# Reading mutations in a minibinder against a bacterial TrmH family RNA methyltransferase

Target sequence: MEIVVVLDQLRSMYNVGSFFRTCDGAGVRELILTGYTATPPRKEISKTALSAEEHVPWRHFETIVEAMHHLRAEGYLLVAVEKNDASMDLRTFLPTLTKESRVACIFGNEKEGVHAEALALADAVVHLPMLGHKDSLNVAVSGGAFLYALRLA

Starting binder, 92 residues: RRRLRRETLDLRVELPRGSVDVEYVVTALGLRAIAEIDDSVDPEEVVEVVAKDLRRYADERGFRRVRLRVAVLYRRDGRLLAAAVVSDVELR

Structure prediction before any mutation:
Amino acid sequence: MEIVVVLDQLRSMYNVGSFFRTCDGAGVRELILTGYTATPPRKEISKTALSAEEHVPWRHFETIVEAMHHLRAEGYLLVAVEKNDASMDLRTFLPTLTKESRVACIFGNEKEGVHAEALALADAVVHLPMLGHKDSLNVAVSGGAFLYALRLA
Amino acid sequence: RRRLRRETLDLRVELPRGSVDVEYVVTALGLRAIAEIDDSVDPEEVVEVVAKDLRRYADERGFRRVRLRVAVLYRRDGRLLAAAVVSDVELR
Repeated sequence: MEIVVVLDQLRSMYNVGSFFRTCDGAGVRELILTGYTATPPRKEISKTALSAEEHVPWRHFETIVEAMHHLRAEGYLLVAVEKNDASMDLRTFLPTLTKESRVACIFGNEKEGVHAEALALADAVVHLPMLGHKDSLNVAVSGGAFLYALRLA
Repeated sequence: RRRLRRETLDLRVELPRGSVDVEYVVTALGLRAIAEIDDSVDPEEVVEVVAKDLRRYADERGFRRVRLRVAVLYRRDGRLLAAAVVSDVELR
């Protein structure tokens, strides 16, 4: 399974660095940074990435729309990671993939989530099941759980 | 084990003045329409027209209850943006 990660305007450089480290660990092909999302080099990114930004290919797009449009043209299945009335449970989503699947995973802004234009462009909207009392996770934590669920499925 | 299907179809959708090429995407999760326009048309007007056409398409294909997702791509100041609408519809 080929995995690309897209960050829909993350605010925290520490979350960006955490994504770099997770992408390295999960064998993600590329980390795509959009709009306002900070890019290497930044000391705050390095603090959580621990040099992963040197190993994980990355690129920047001015908008999430441009990034998703590009990835769609390359034949990626566009998956927004977000919980809403239309989203499907990750456990229902996973069986729809094969080892030949090419998946672009979109993670959203810490406050606003995945933006509306990205949700409209997505092929699927998928949420992590929340089995306890909390209704959400930090976006970088969600990224780790989601990406390893894909990789180990 | 069920695979998520993604089937695409390119159609030309008529506008009050001219037409636009639209990619319709059919999946188990619903219908999506994507169009790319230049700066000669209002993206919000195109979103409305394409949404109506996607609804017509869904009705003709026998969908009964379906999520419709429309994205109209346009450029402003060199940046690629989208006007978008998402609606759940029940068809006869």

The site on this methyltransferase combines helical residues (including Val65, Glu66, His69, Arg72 and Leu121), strand residues (Leu77, Ala124, Val125) and loop residues (including Thr63, Asp85 and Asp123). All structures and binding effects here are computed, not measured. Mutations are always in the binder, and each mutant is compared with the parent sequence, the best design so far.

## 1. Positions 69 and 80

Problem: What follows from changing arginine 69 to tyrosine and leucine 80 to arginine?

Solution: Computed binding drops sharply, and the mutant cannot be placed reliably. In the parent, Arg69 hydrogen-bonds to the target's Ala122 backbone, while Leu80 rests against target Val65, Glu66 and His69. Either loss could be responsible.

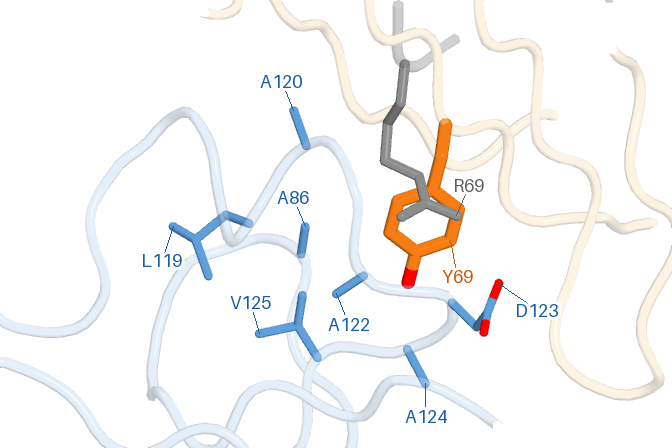
Arginine 69 to tyrosine near target Ala122, with the old side chain gray, the new one orange and target residues blue. These views use one predicted model apiece and draw its polar contacts as dashes; only those that persist from model to model count as bonds in the text.

## 2. Position 71

Problem: How does alanine 71 to glycine fare?

Solution: It is predicted to destabilize the complex greatly, leaving no dependable pose. Ala71 sits against target Leu121; glycine removes that methyl group and may also loosen the fourth strand.

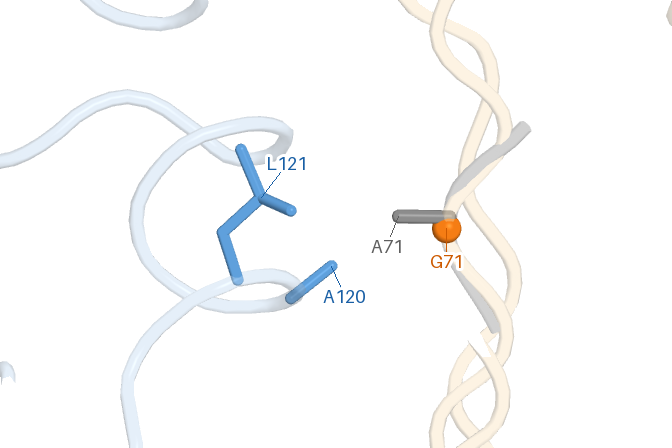
Alanine 71 to glycine, overlaid on the parent's pose, with target Ala120 and Leu121.

## 3. Position 25

Problem: What does valine 25 to tyrosine do in the second strand?

Solution: Computed binding falls steeply. Val25 has no lasting target contact, and tyrosine only grazes Arg72 and Asp123. Despite new packing elsewhere, binder Arg32 loses its bonds to target Leu121, Ala122 and Asp123, suggesting that the ring crowds it.

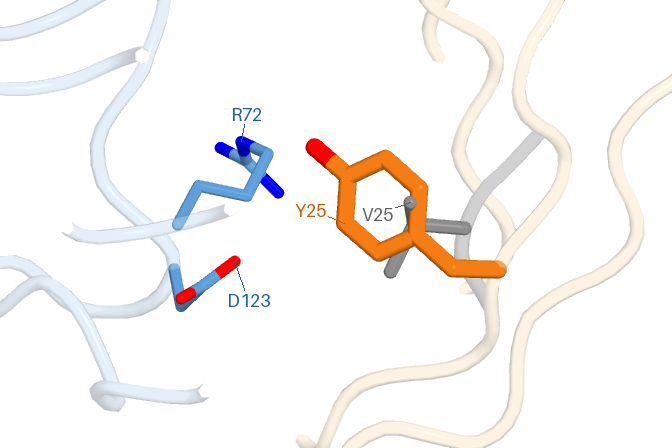
Valine 25 to tyrosine, with target Arg72 and Asp123.

## 4. Positions 80 and 84

Problem: What about leucine 80 to methionine with alanine 84 to tyrosine, in the fifth strand?

Solution: The pair is predicted to stabilize the complex and becomes the parent sequence. Met80 keeps leucine's packing and its backbone hydrogen bond with target Thr63. Tyr84 lies against target Ala116, Glu117 and Ala120, where alanine made only glancing contact. The added surface plausibly helps, though neither mutation is tested alone.

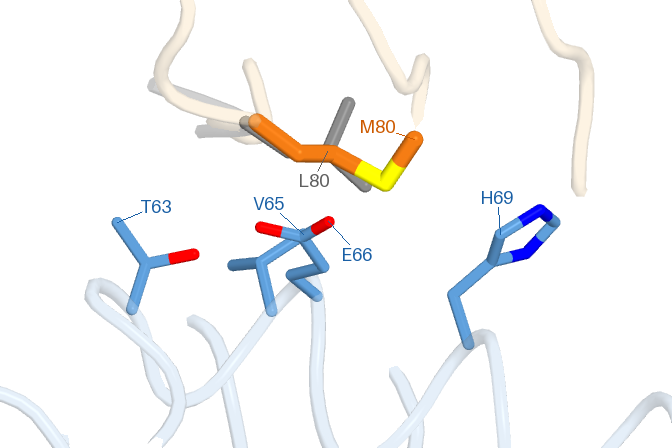
Leucine 80 to methionine, with target Thr63, Val65, Glu66 and His69.

## 5. Positions 32 and 67

Problem: How do arginine 32 to tyrosine and arginine 67 to asparagine fare?

Solution: Computed binding goes down. Tyr32 hydrogen-bonds to target Asp123 but gives up arginine's salt bridge there and its hold on Leu121 and Ala122. Asn67 loses the salt bridge to target Asp85. Neutral side chains probably suit these acidic partners less well.

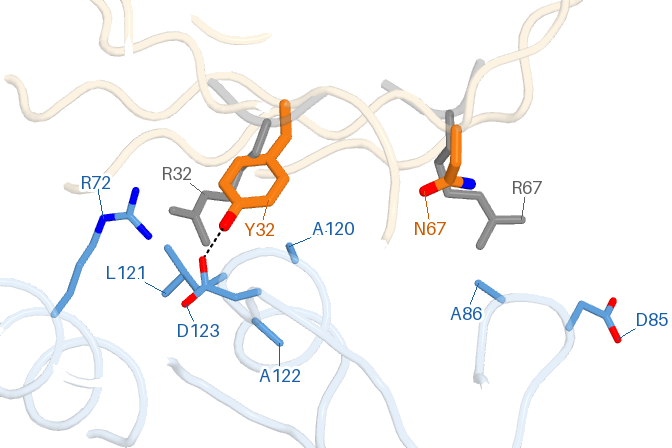
Arginine 32 to tyrosine and arginine 67 to asparagine, with target Asp85, Leu121 and Asp123.

## 6. Positions 27 and 79

Problem: What happens with threonine 27 to histidine and arginine 79 to asparagine?

Solution: Predicted binding is far weaker, with the binder's placement uncertain. Thr27 only brushes target Asp123, whereas Arg79 pairs with target Glu62 and leans on Thr63. Lost charge or added bulk could be the cause.

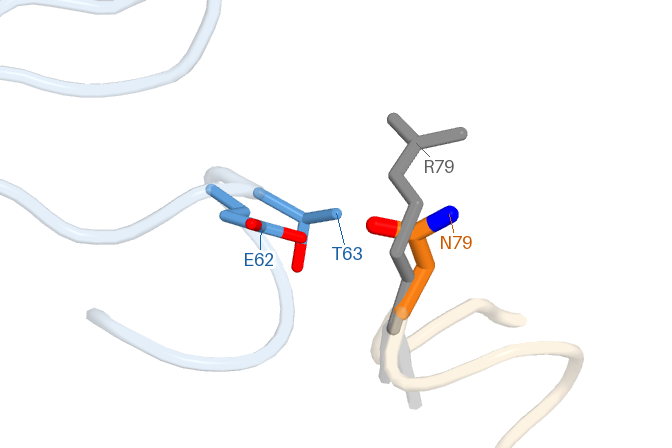
Arginine 79 to asparagine, overlaid on the parent's pose, with target Glu62 and Thr63.

## 7. Position 67

Problem: What is the effect of arginine 67 to tyrosine alone?

Solution: The complex is predicted to be severely destabilized, and no trustworthy pose emerges. Tyrosine cannot reproduce the salt bridge to target Asp85. The mutant containing Asn67 suffers less, so the ring's bulk may also matter.

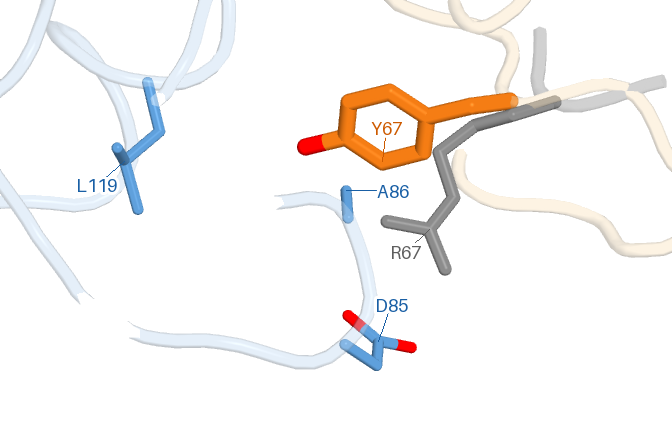
Arginine 67 to tyrosine, overlaid on the parent's pose, with target Asp85 and Ala86.

## 8. Positions 2 and 29

Problem: What do the loop mutations arginine 2 to serine and leucine 29 to methionine do?

Solution: Computed binding goes up, and both are carried forward. Position 2 still skims target Pro95 and Thr96. Met29 keeps leucine's packing on target Ala86, Ala124 and Val125, but not Asp123. Binder Arg67 gains contact with Ala86, while Arg32 loses a hydrogen bond. These small shifts do not clearly explain the gain.

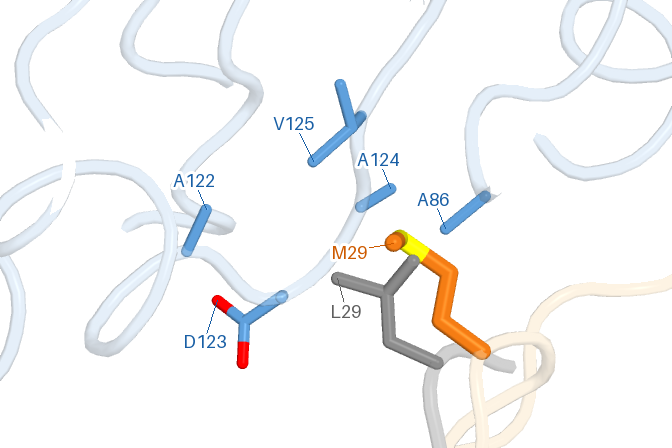
Leucine 29 to methionine, with target Ala86, Ala124 and Val125.

## 9. Position 73

Problem: How does leucine 73 to glutamate fare in the fourth strand?

Solution: Computed binding plunges, and the pose becomes unreliable. Leu73 nestles against target His69 and Leu121, where burying a negative charge is probably costly.

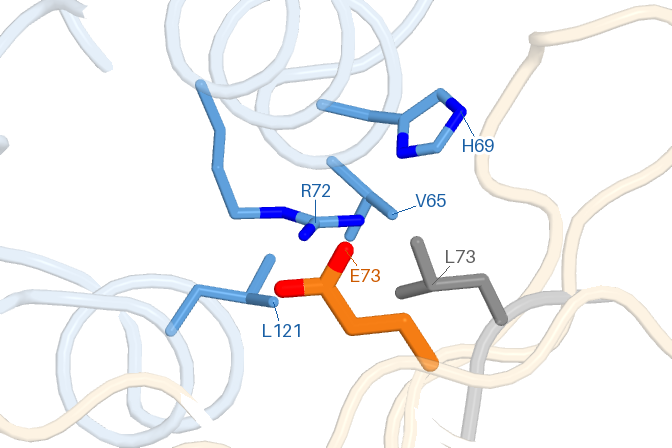
Leucine 73 to glutamate, overlaid on the parent's pose, with target His69 and Leu121.

## 10. Positions 6 and 79

Problem: What follows from arginine 6 to glycine with arginine 79 to glutamine?

Solution: A large destabilization is predicted, without a credible pose. Arg6 forms a salt bridge with target Asp123, and Arg79 with Glu62. Both charges disappear together, so their contributions cannot be separated.

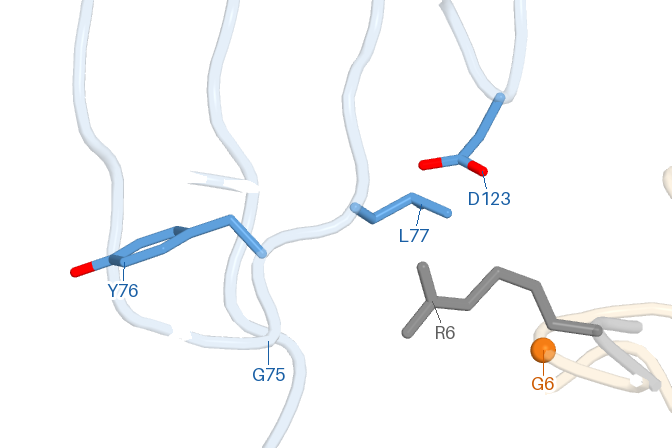
Arginine 6 to glycine, overlaid on the parent's pose, with target Leu77 and Asp123.

## 11. Positions 6 and 69

Problem: And arginine 6 to valine with arginine 69 to leucine?

Solution: Computed binding is much lower, and the docking is uncertain. Nonpolar side chains can replace neither Arg6's salt bridge to target Asp123 nor Arg69's hydrogen bonds to the target backbone at Leu119 and Ala122.

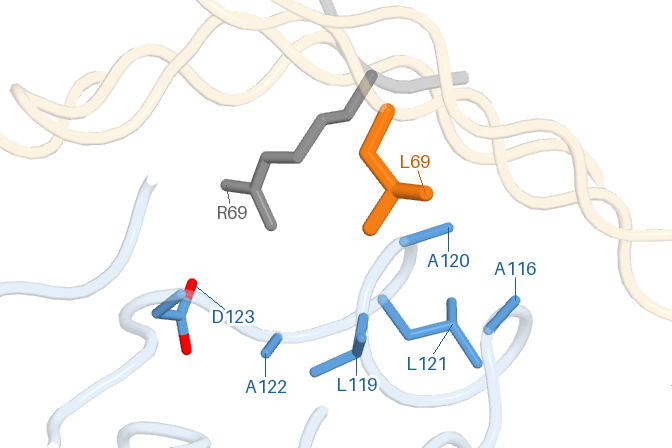
Arginine 69 to leucine, overlaid on the parent's pose, with target Leu119 and Ala122.

## 12. Positions 4 and 29

Problem: What do leucine 4 to arginine and methionine 29 to aspartate do?

Solution: They are predicted to destabilize the complex heavily. Arg4 abandons leucine's packing on target Leu77 and Thr96. Asp29 leaves target Ala124 and Val125 and scarcely reaches Ala86. Charges seem ill suited to these largely nonpolar patches.

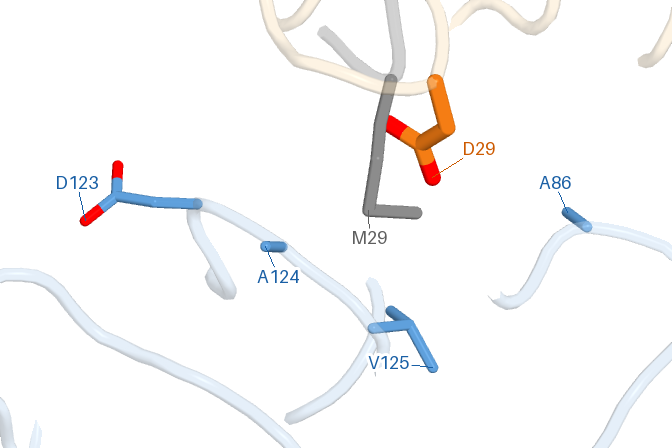
Methionine 29 to aspartate, with target Ala86, Ala124 and Val125.

## 13. Position 32

Problem: How does arginine 32 to histidine fare in the third strand?

Solution: Computed binding declines. Histidine still touches target Leu121, and its hydrogen bond moves to the Ala120 backbone, but the Asp123 salt bridge is gone. As with tyrosine here, binder Ile34 also loses contact with Leu121. Arginine's reach and charge both appear useful.

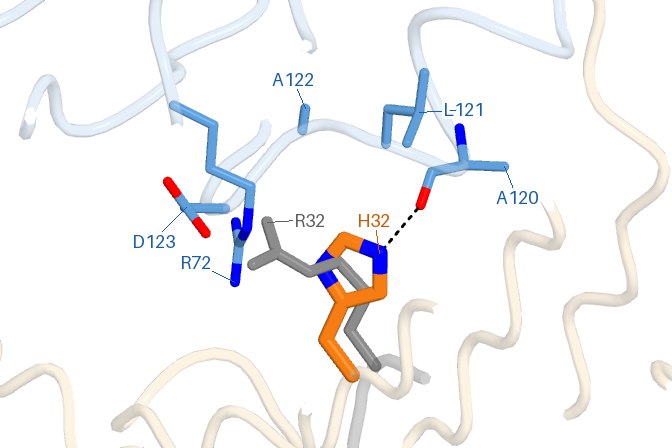
Arginine 32 to histidine, with target Ala120, Leu121 and Asp123.

## 14. Positions 6 and 80

Problem: What happens with arginine 6 to isoleucine and methionine 80 to histidine?

Solution: The predicted complex is less stable, and the binder shifts. Ile6 loses target Asp123, though binder Arg5 takes over that salt bridge, perhaps softening the loss. His80 keeps target Thr63 and Val65 as neighbors but trades Glu66 and His69 for Glu117.

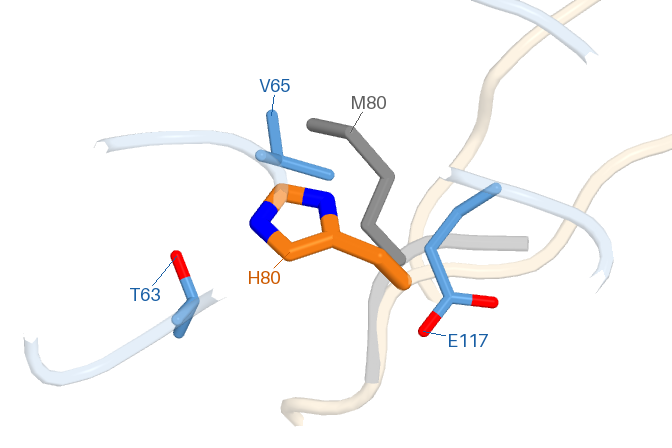
Methionine 80 to histidine, with the parent overlaid on the mutant's pose, near target Thr63, Val65 and Glu117.

## 15. Positions 67 and 82

Problem: What about arginine 67 to valine with alanine 82 to tyrosine?

Solution: Computed binding drops a long way, and no pose is convincing. Valine cannot pair with target Asp85, and tyrosine may be too large where Ala82 meets target Val65.

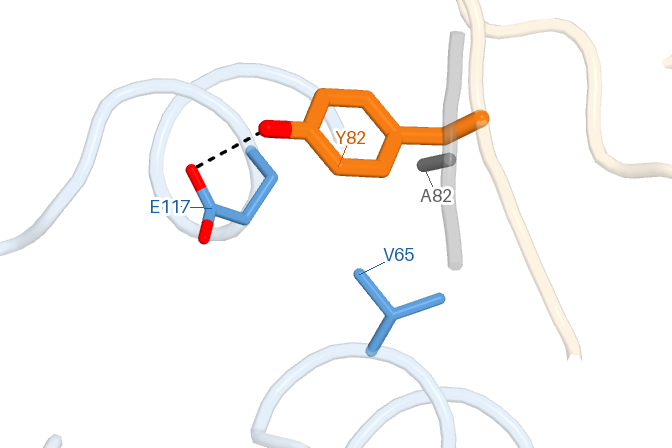
Alanine 82 to tyrosine, with target Val65 and Glu117.

## 16. Position 25

Problem: What does valine 25 to threonine do?

Solution: It is predicted to stabilize the complex and joins the parent sequence. Neither residue holds a lasting target contact, so contacts do not explain the improvement. Unlike tyrosine, threonine preserves valine's size and branched shape.

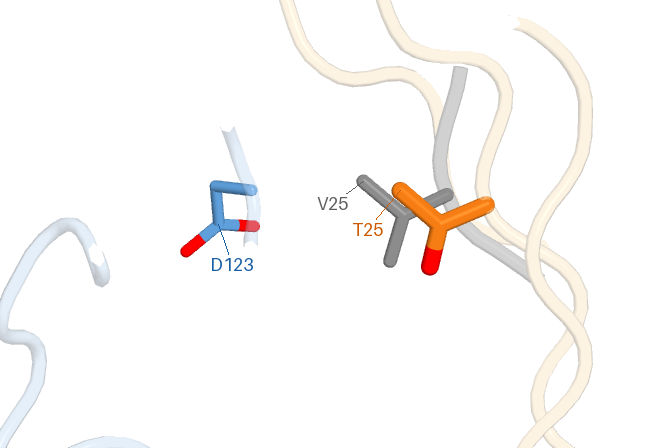
Valine 25 to threonine, with target Asp123.

## 17. Positions 69 and 73

Problem: How do arginine 69 to glutamine and leucine 73 to valine fare?

Solution: Predicted binding weakens greatly, leaving the placement in doubt. Both side chains are shorter, so glutamine may miss the target's Leu119 and Ala122 backbone, and valine may fall short of His69 and Leu121.

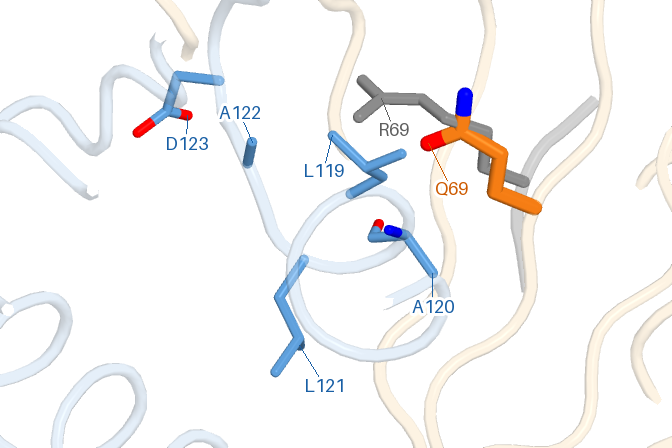
Arginine 69 to glutamine, overlaid on the parent's pose, with target Leu119 and Ala122.

## 18. Positions 29 and 73

Problem: What follows from methionine 29 to leucine with leucine 73 to phenylalanine?

Solution: Computed binding goes down sharply, with no reliable pose. Met29 contacts target Ala86 and Ala124, but earlier parents accommodate leucine there. Suspicion therefore falls on Phe73, which may fit poorly against target His69 and Leu121.

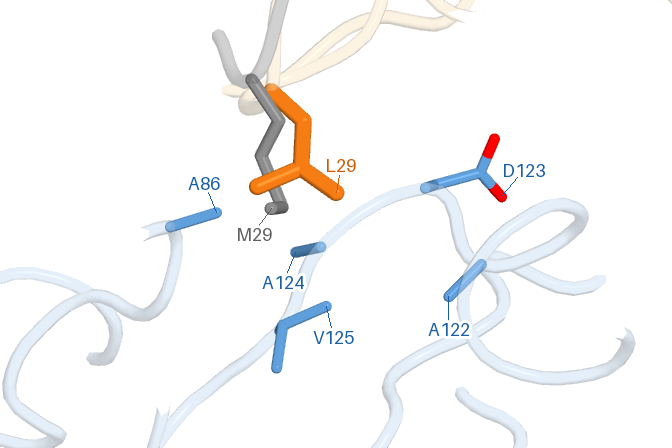
Methionine 29 to leucine, with target Ala86 and Ala124.

## What this target wants

The best design is mutant 16, carrying Ser2, Thr25, Met29, Met80 and Tyr84. Its modelled interface is confident, and its predicted binding far exceeds the starting binder's.

Final sequence: RSRLRRETLDLRVELPRGSVDVEYTVTAMGLRAIAEIDDSVDPEEVVEVVAKDLRRYADERGFRRVRLRVAVLYRRDGRMLAAYVVSDVELR

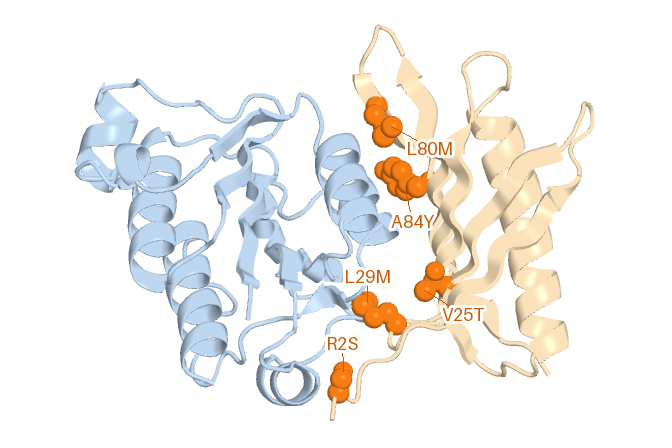
The final complex, target pale blue and binder pale orange, with side chains that differ from the start as orange spheres.

The predictions favor a nonpolar center, with binder Ile34, Ala71 and Leu73 around target Leu121. Nearby, they favor Met80 and a small residue at 82 against target Val65, Tyr84 over target Ala116 to Ala120, and nonpolar side chains at binder positions 4 and 29.

Around this packing, they favor binder arginines: 6 and 32 for target Asp123, 67 for Asp85, 69 for the Leu119 and Ala122 backbone, and probably 79 near Glu62 and Thr63. Binder Glu23 and Arg75 pair with target Arg72 and Glu66, but remain untested.

Since many mutations come in pairs, individual preferences are partly inferred. Overall, the predictions argue against removing those arginines, putting charges on nonpolar patches, using glycine at 71, or placing aromatic rings at 25, 67 and perhaps 73 and 82.